# Side-chain substitutions in a minibinder against an Algihabitans VOC family protein

The target is a VOC family protein from Algihabitans.

Target sequence: MTHGAIVWNELATNDVEAVTGFYGDLLGWKAKSQPMPGGGTYWVWQHADADPDADPSKVGLGGAFQMEGPQFEGLRAHWGVYMTVDDCDAACEKVGALGGKVVQPPFDVPGVGRIAMVADPAGAVFGIMTPETGD

Starting binder sequence: MKKYKNMSEEEQEELEEEAEKVLEKAIEEAKKRIENGEDDEELYRFLSFLHPPVPQLIKIFNN

The predicted pose of the binder on its target:
């Protein structure tokens, strides 16, 4: 993984059915559903001609989910992104001096890596992560 | 940790479950911060993240 790369993106939306039609007509995408922990559905965007039996990790363009619950009240639909950094803790230590905010301090996710959520000085929130190395 | 693609099916399932628990805990803790009066848009935005299925995340970052 290269420091500063965008490695995943996902749409948080209030109307998955309507936007699936929109992205389908505009970009030639389709959405494949998957269950989420705790119930609910996650969608993975794919090109319309992607093999329906293919592994979503091989054909996935990004994700989407329906914002449901009081924690999303007032939040507009938006795209989120995740970026890799060489050292998540070191990156977070710089965030404040750069005028940003650490929204969620670094924590380890087994099999994935070390993840934090930060905001830039204008309030844009995004994820950063240092991938867990194998072996 | 060995690469995900080199793990047995049982090892993959165990890793996925462990990772899902960590993510669920982080989300639960963020919800408690809101309940305790932390009310900023950035924290609500954080709750809109970390939803990809765990196998997808592992395959992106450890395959």
């Amino acid at each position: 993984m290269t420091h500063g790369a965008i490695v995943w993106n996902e749409l948080a939306t209030n109307d998955v059915e309507a936007v699936t039609g929109f992205y389908g007509d505009l970009l030639g995408w389709k959405a494949k559903s998957q269950p989420m922990p705790g119930g609910g559905t996650y969608w993975v965007w794919q090109h319309a001609d992607a093999d329906p039996d293919a592994d979503p990790s091989k054909v996935g363009l990004g994700g989407a989910f329906q914002m449901e619950g009081p924690q999303f009240e007032g939040l507009r639909a938006h795209w989120g992104v995740y970026m890799t950094v060489d050292d998540c803790d070191a990156a977070c230590e710089k965030v404040g001096a750069l005028g940003g905010k650490v929204v969620q301090p670094p924590f380890d996710v087994p099999g994935v890596g070390r993840i934090a959520m930060v905001a830039d000085p204008a309030g844009a929130v995004f994820g950063i992560m240092t991938p867990e190395t194998g072996d | 940790m060995k690469k995900y693609k080199n793990m047995s099916e049982e090892e993959q399932e165990e890793l996925e479950e462990e990772a899902e628990k960590v993510l669920e805990k982080a989300i639960e803790e963020a919800k408690k911060r809101i309940e305790n009066g932390e009310d900023d848009e950035e924290l609500y935005r954080f709750l809109s993240f970390l939803h990809p299925p765990v196998p997808q995340l592992i395959k992106i970052f450890n395959n």

All structures and binding effects described here come from computation, and none has been observed experimentally.

## 1. L15N/E20D

With L15N/E20D, the modelled interaction gets weaker. In the starting binder, L15 of helix 1 rests on target P110 and G111, and E20 on target P37. The mutant cannot be placed reliably on the target. Polar asparagine may suit the nonpolar patch poorly, but its effect cannot be separated from the shortening of E20. The starting design remains the baseline.

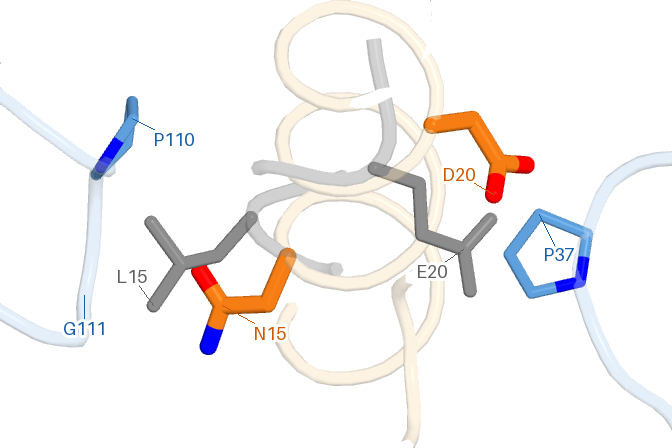
L15N/E20D overlaid on the earlier pose near target P37, P110 and G111, with old side chains gray, new ones orange and target residues blue. Each close-up shows one of several predicted models, with close polar atoms joined by dashes; only those that persist from model to model count as bonds in the text.

## 2. S48T/P52M

S48T/P52M is predicted to bind better and becomes the baseline. On binder helix 2, threonine keeps serine's hydrogen bond to target H78 and its contact with F72, while adding packing against A12 and H78. In the following loop, M52 still meets target Y42 but exchanges E10 for W8. Both substitutions plausibly offer more nonpolar surface to nonpolar neighbors, although neither is tested alone.

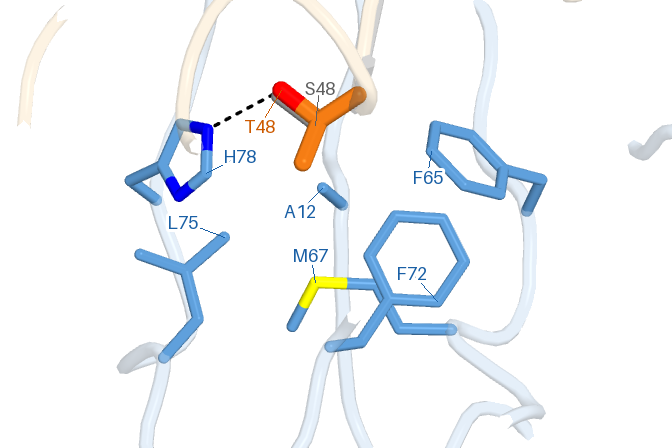
S48T among target A12, F65, F72 and H78.

## 3. E20P/L47W

Predicted affinity falls with E20P/L47W, and neither substitution is kept. Binder W47 extends leucine's contact with target Q71 to F72, and P20 touches target P37, where glutamate now has no stable partner. However, helix 1 loses contacts with target F107, V109 and P110. Proline lacks the amide hydrogen needed within a helix, so distortion may outweigh the local gains.

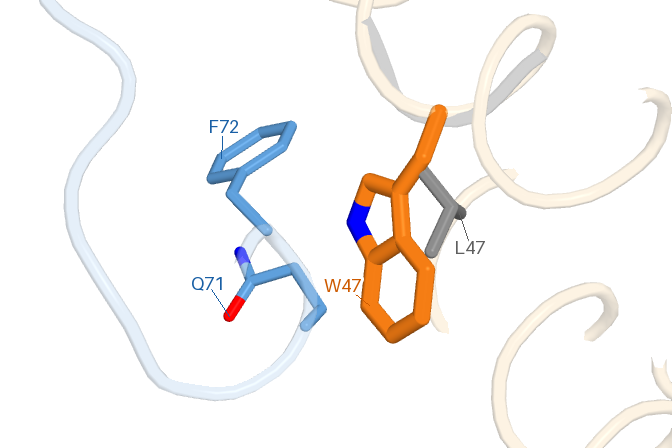
L47W beside target Q71 and F72.

## 4. E20D/F46Y

The modelled interaction gets much weaker with E20D/F46Y, leaving the baseline in place. Binder F46, on helix 2, lies against target Q104 and M117, whereas E20 has no lasting contact. No dependable complex emerges for the mutant. The tyrosine hydroxyl may be hard to accommodate, but aspartate also favors helices less than glutamate, and E20D appears in both mutants so far that dock unreliably.

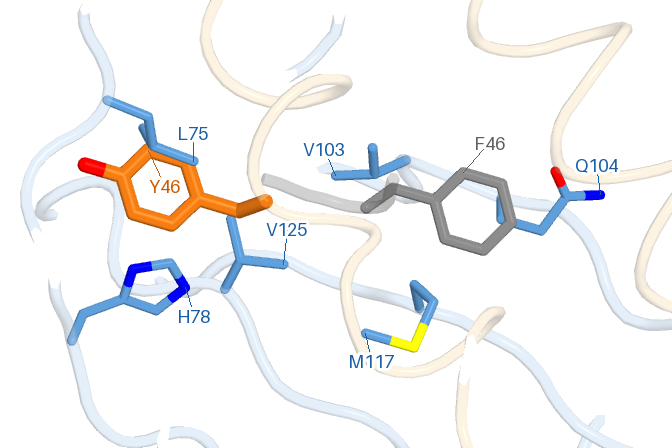
F46Y near target V103, Q104 and M117.

## 5. L57M

L57M alone improves predicted binding and is carried forward. This residue of binder helix 3 packs against target V112 both before and after. Elsewhere, binder R45 gains a hydrogen bond to target H78, F46 reaches target V103 and T48 reaches target F65, while a few other contacts disappear. Flexible methionine may let the binder settle more favorably, though the local contact does not explain the gain.

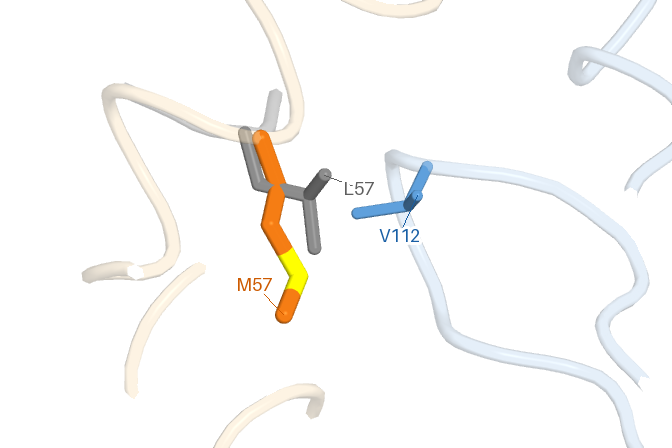
L57M next to target V112.

## 6. L47H/F49M

L47H/F49M is predicted to bind much worse and is discarded. Binder F49, in the loop after helix 2, contacts target G80, Y82, M117, V125 and F126. Methionine loses G80 and V125, suggesting that it fills this pocket less completely than a ring. Binder H47 retains leucine's contacts with target Q71 and F72 and adds a hydrogen bond to the Q71 backbone, which does not rescue the pair.

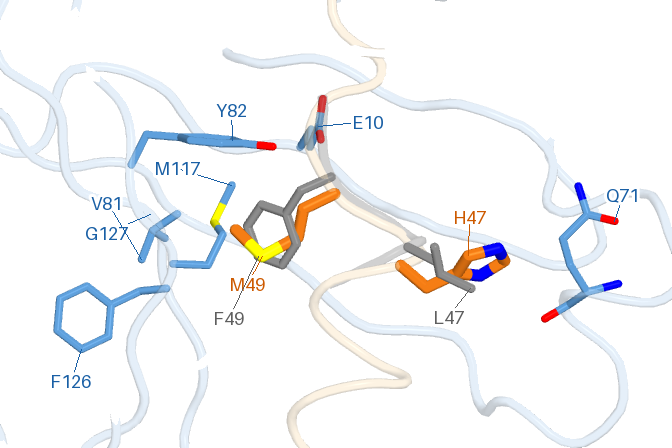
L47H/F49M with target Q71, Y82, M117 and F126.

## 7. F49N

Predicted affinity falls sharply with F49N, so the baseline keeps phenylalanine. The binder's ring occupies the largely hydrophobic pocket around target Y82, M117, V125 and F126, whereas the asparagine mutant has no trustworthy bound position. This single substitution isolates the importance of position 49. Together with the methionine mutant, it suggests a need for both bulk and nonpolar character.

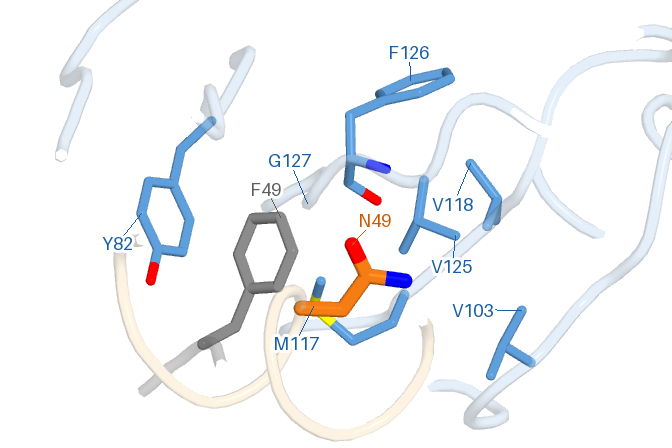
F49N superimposed on the earlier pose among target Y82, M117, V125 and F126.

## 8. L43R/Y44L

For L43R/Y44L, predicted binding is reduced, and the baseline stands. Both original residues, on binder helix 2, only graze the target. L44 now packs against target L75, but R43 brings a positive charge close to target K101. Repulsion is a plausible cost, as is the loss of hydrogen bonds from binder R33 and R45 to the target's V103 backbone and H78, although R33 finds target Q104 instead.

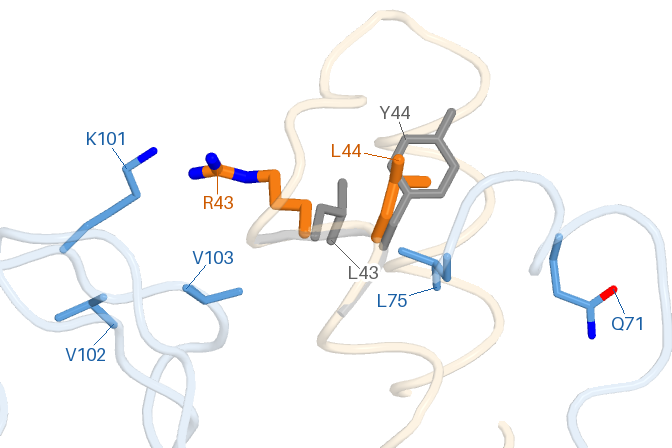
L43R/Y44L near target Q71, L75, K101 and V103.

## 9. L15H/I58F

L15H/I58F makes the modelled interaction much weaker and is not retained. Binder H15 only brushes target P110, where leucine covers both P110 and G111, and binder A19 loses P110 too. On helix 3, F58 adds target V112 to isoleucine's contact with G111. Poorer coverage of this target loop by helix 1 could be responsible, as could crowding by the new phenylalanine.

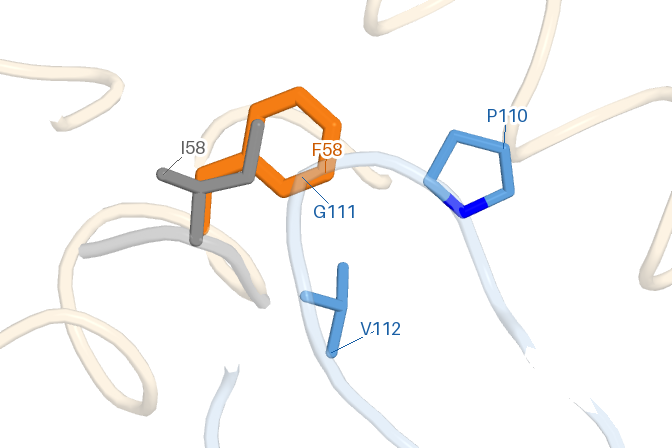
I58F against target P110, G111 and V112.

## 10. A19V/K31R

With A19V/K31R, predicted affinity falls steeply, and the baseline is unaltered. On binder helix 1, valine adds target V109 to alanine's contact with P110, while R31 gives up lysine's marginal contact with target Q71. Binder N62 loses hydrogen bonds to the backbone of target V112 and E132. The contacts at the substituted positions do not account for so large a decline.

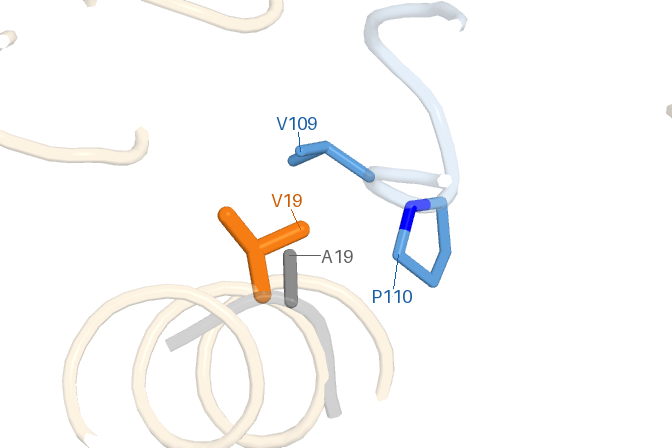
A19V beside target V109 and P110.

## 11. L47E/P53D

Predicted binding is greatly reduced by L47E/P53D, which is set aside. Binder E47 gains a hydrogen bond to target Q71. In the loop, D53 gains one to target Q34 and keeps Y42, but loses proline's contact with P37. Nearby, binder L50 loses its backbone hydrogen bond to target Y82 (F49 forms one instead) and its packing on I115, while binder M52 leaves target W8. Removing the rigid proline may rearrange the loop, and both carboxylates are costly to desolvate.

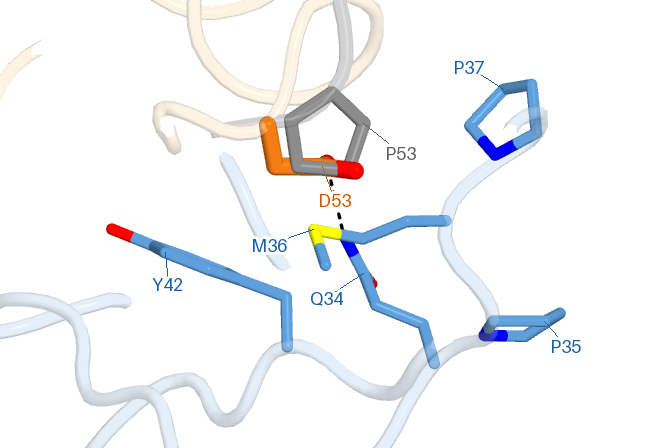
P53D near target Q34, P37 and Y42.

## 12. M1R/Y44R

The modelled interaction gets stronger with M1R/Y44R, which becomes the baseline. At the binder's N-terminus, methionine scarcely reaches target G134, whereas arginine forms a salt bridge with target E132. Binder R44, like the tyrosine before it, makes only glancing contacts, now with target Q71, F72, E73 and L75. The salt bridge is the clearest explanation, though a positive charge near E73 may also contribute.

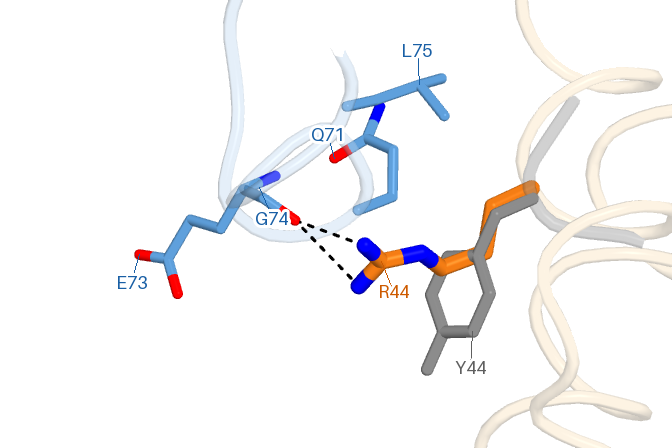
Y44R alongside target Q71, E73 and L75.

## 13. L15V/E42R

L15V/E42R is predicted to bind far worse and is dropped. The shorter binder V15 keeps target P110 but loses G111. On helix 2, R42 preserves glutamate's packing against target V125 but puts a positive charge near target K101, the salt-bridge partner of E42 in the starting design. This echoes L43R and suggests repulsion, although the lost leucine contact may matter as well.

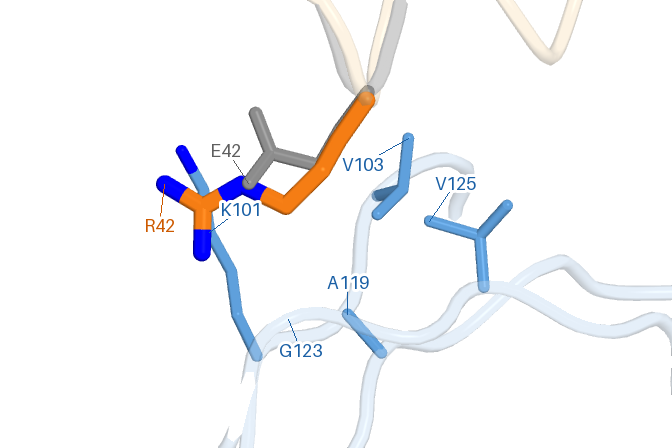
E42R near target K101, V103 and V125.

## 14. T48W/F61M

A large fall in predicted affinity follows T48W/F61M, so neither is adopted. Binder W48 still hydrogen-bonds to target H78 but trades A12 and M67 for F65. On helix 3, F61 contacts target V7, W8, Y82, V112 and M129; methionine keeps only the last two and adds P131. The pair may overfill a small site while underfilling a large one.

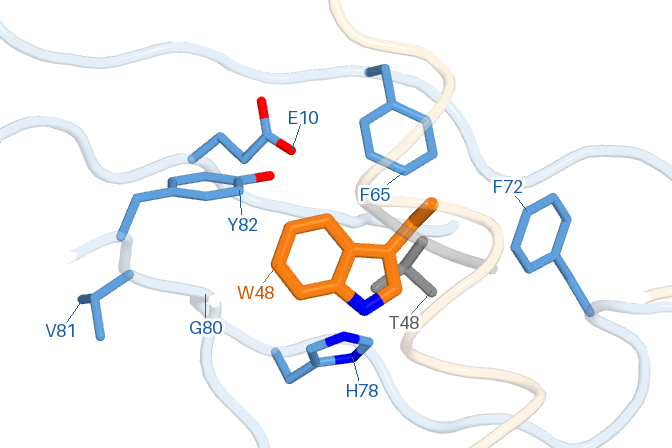
T48W among target F65, F72 and H78.

## 15. L23K/F61D

L23K/F61D reduces predicted binding, and the baseline is retained. Binder L23, on helix 1, packs against target F107 and V109, whereas lysine only skims V109. Binder D61 loses all of phenylalanine's partners and touches just target P131. Both substitutions put charge on hydrophobic surfaces, a likely penalty, although the contacts do not explain why the decline is milder than in the preceding mutant.

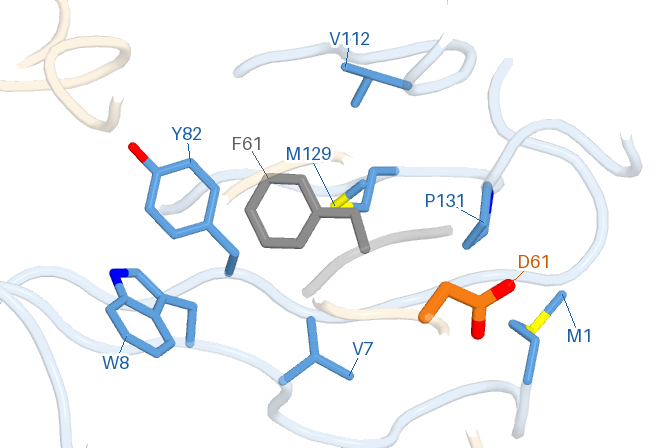
F61D with target V7, W8, Y82, V112, M129 and P131.

## 16. A19V/Q56L

Predicted affinity rises with A19V/Q56L, and both substitutions enter the baseline. Binder V19 again spans target V109 and P110. On helix 3, L56 gives up glutamine's hydrogen bond to target Q34 and instead packs against target Y42, P56 and S57, plausibly burying more nonpolar surface. A19V fared badly alongside K31R on an earlier baseline, so its own contribution remains uncertain.

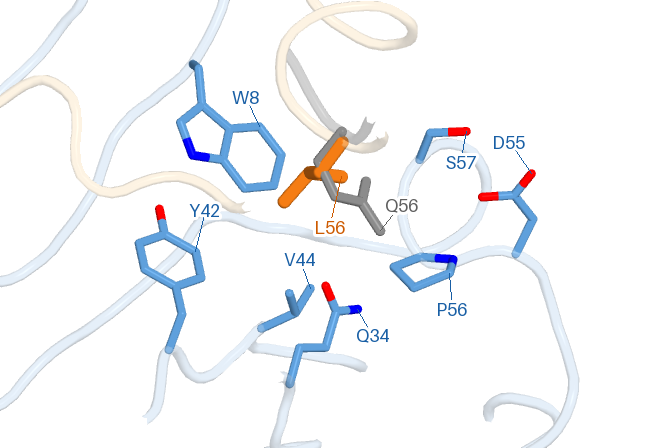
Q56L near target Q34, Y42, P56 and S57.

## 17. V22A/L23F

The V22A/L23F mutant is predicted to bind worse and is not carried forward. Binder V22 covers target F107, V109 and P110, but alanine reaches only V109. Binder F23 adds target F107 to leucine's contact with V109, while binder R1 and V19 both lose target P110. The larger neighbor apparently does not make up for the thinner packing along helix 1.

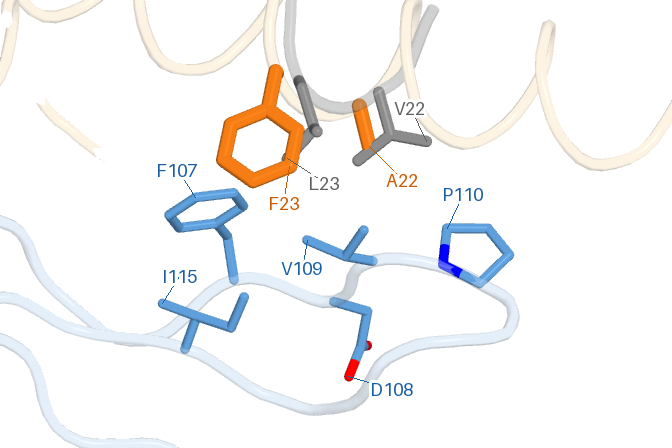
V22A/L23F beside target F107, V109 and P110.

## The resulting design and the target's preferences

The best design is mutant 16, which carries M1R/A19V/Y44R/S48T/P52M/Q56L/L57M. It is predicted to bind far better than the starting binder, and its interface is modelled with confidence.

Final binder sequence: RKKYKNMSEEEQEELEEEVEKVLEKAIEEAKKRIENGEDDEELRRFLTFLHMPVPLMIKIFNN

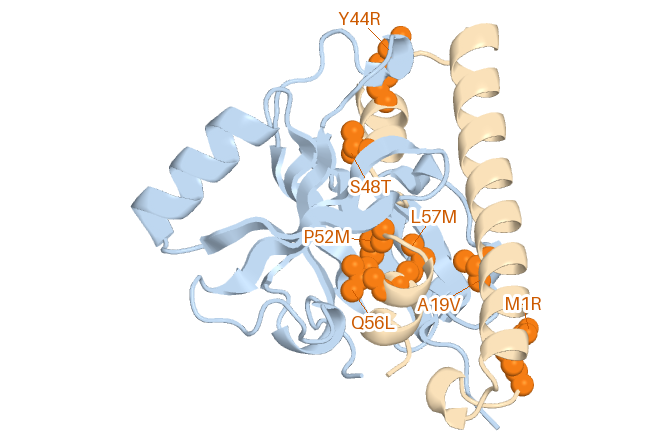
The final complex, with the target pale blue, the binder pale orange and side chains that differ from the start as orange spheres.

The predictions favor a largely hydrophobic interface centered on binder F49, in the pocket formed by target G80, Y82, M117, V125 and F126. Only F49N and L57M are tested singly, the latter favoring methionine over leucine against target V112, so the other preferences are inferred from pairs.

Binder position 61 appears to need an aromatic ring near target V7, Y82 and M129. Aliphatic side chains at binder 15, 19, 22 and 23 suit the target stretch from F107 to G111. Threonine at binder 48 combines compact packing with a hydrogen bond to target H78, while binder M52, P53 and L56 supply nonpolar surface around target Y42. At the edges, the models favor binder R1 opposite target E132, R44 near the backbone of target P70 and Q71, and acidic D40 beside target K101.

The predictions argue against positive charge at binder 42 or 43, smaller or polar replacements at 15, 49 and 61, proline within helix 1, and loss of P53. An added hydrogen bond or contact does not ensure better predicted binding when packing elsewhere is lost.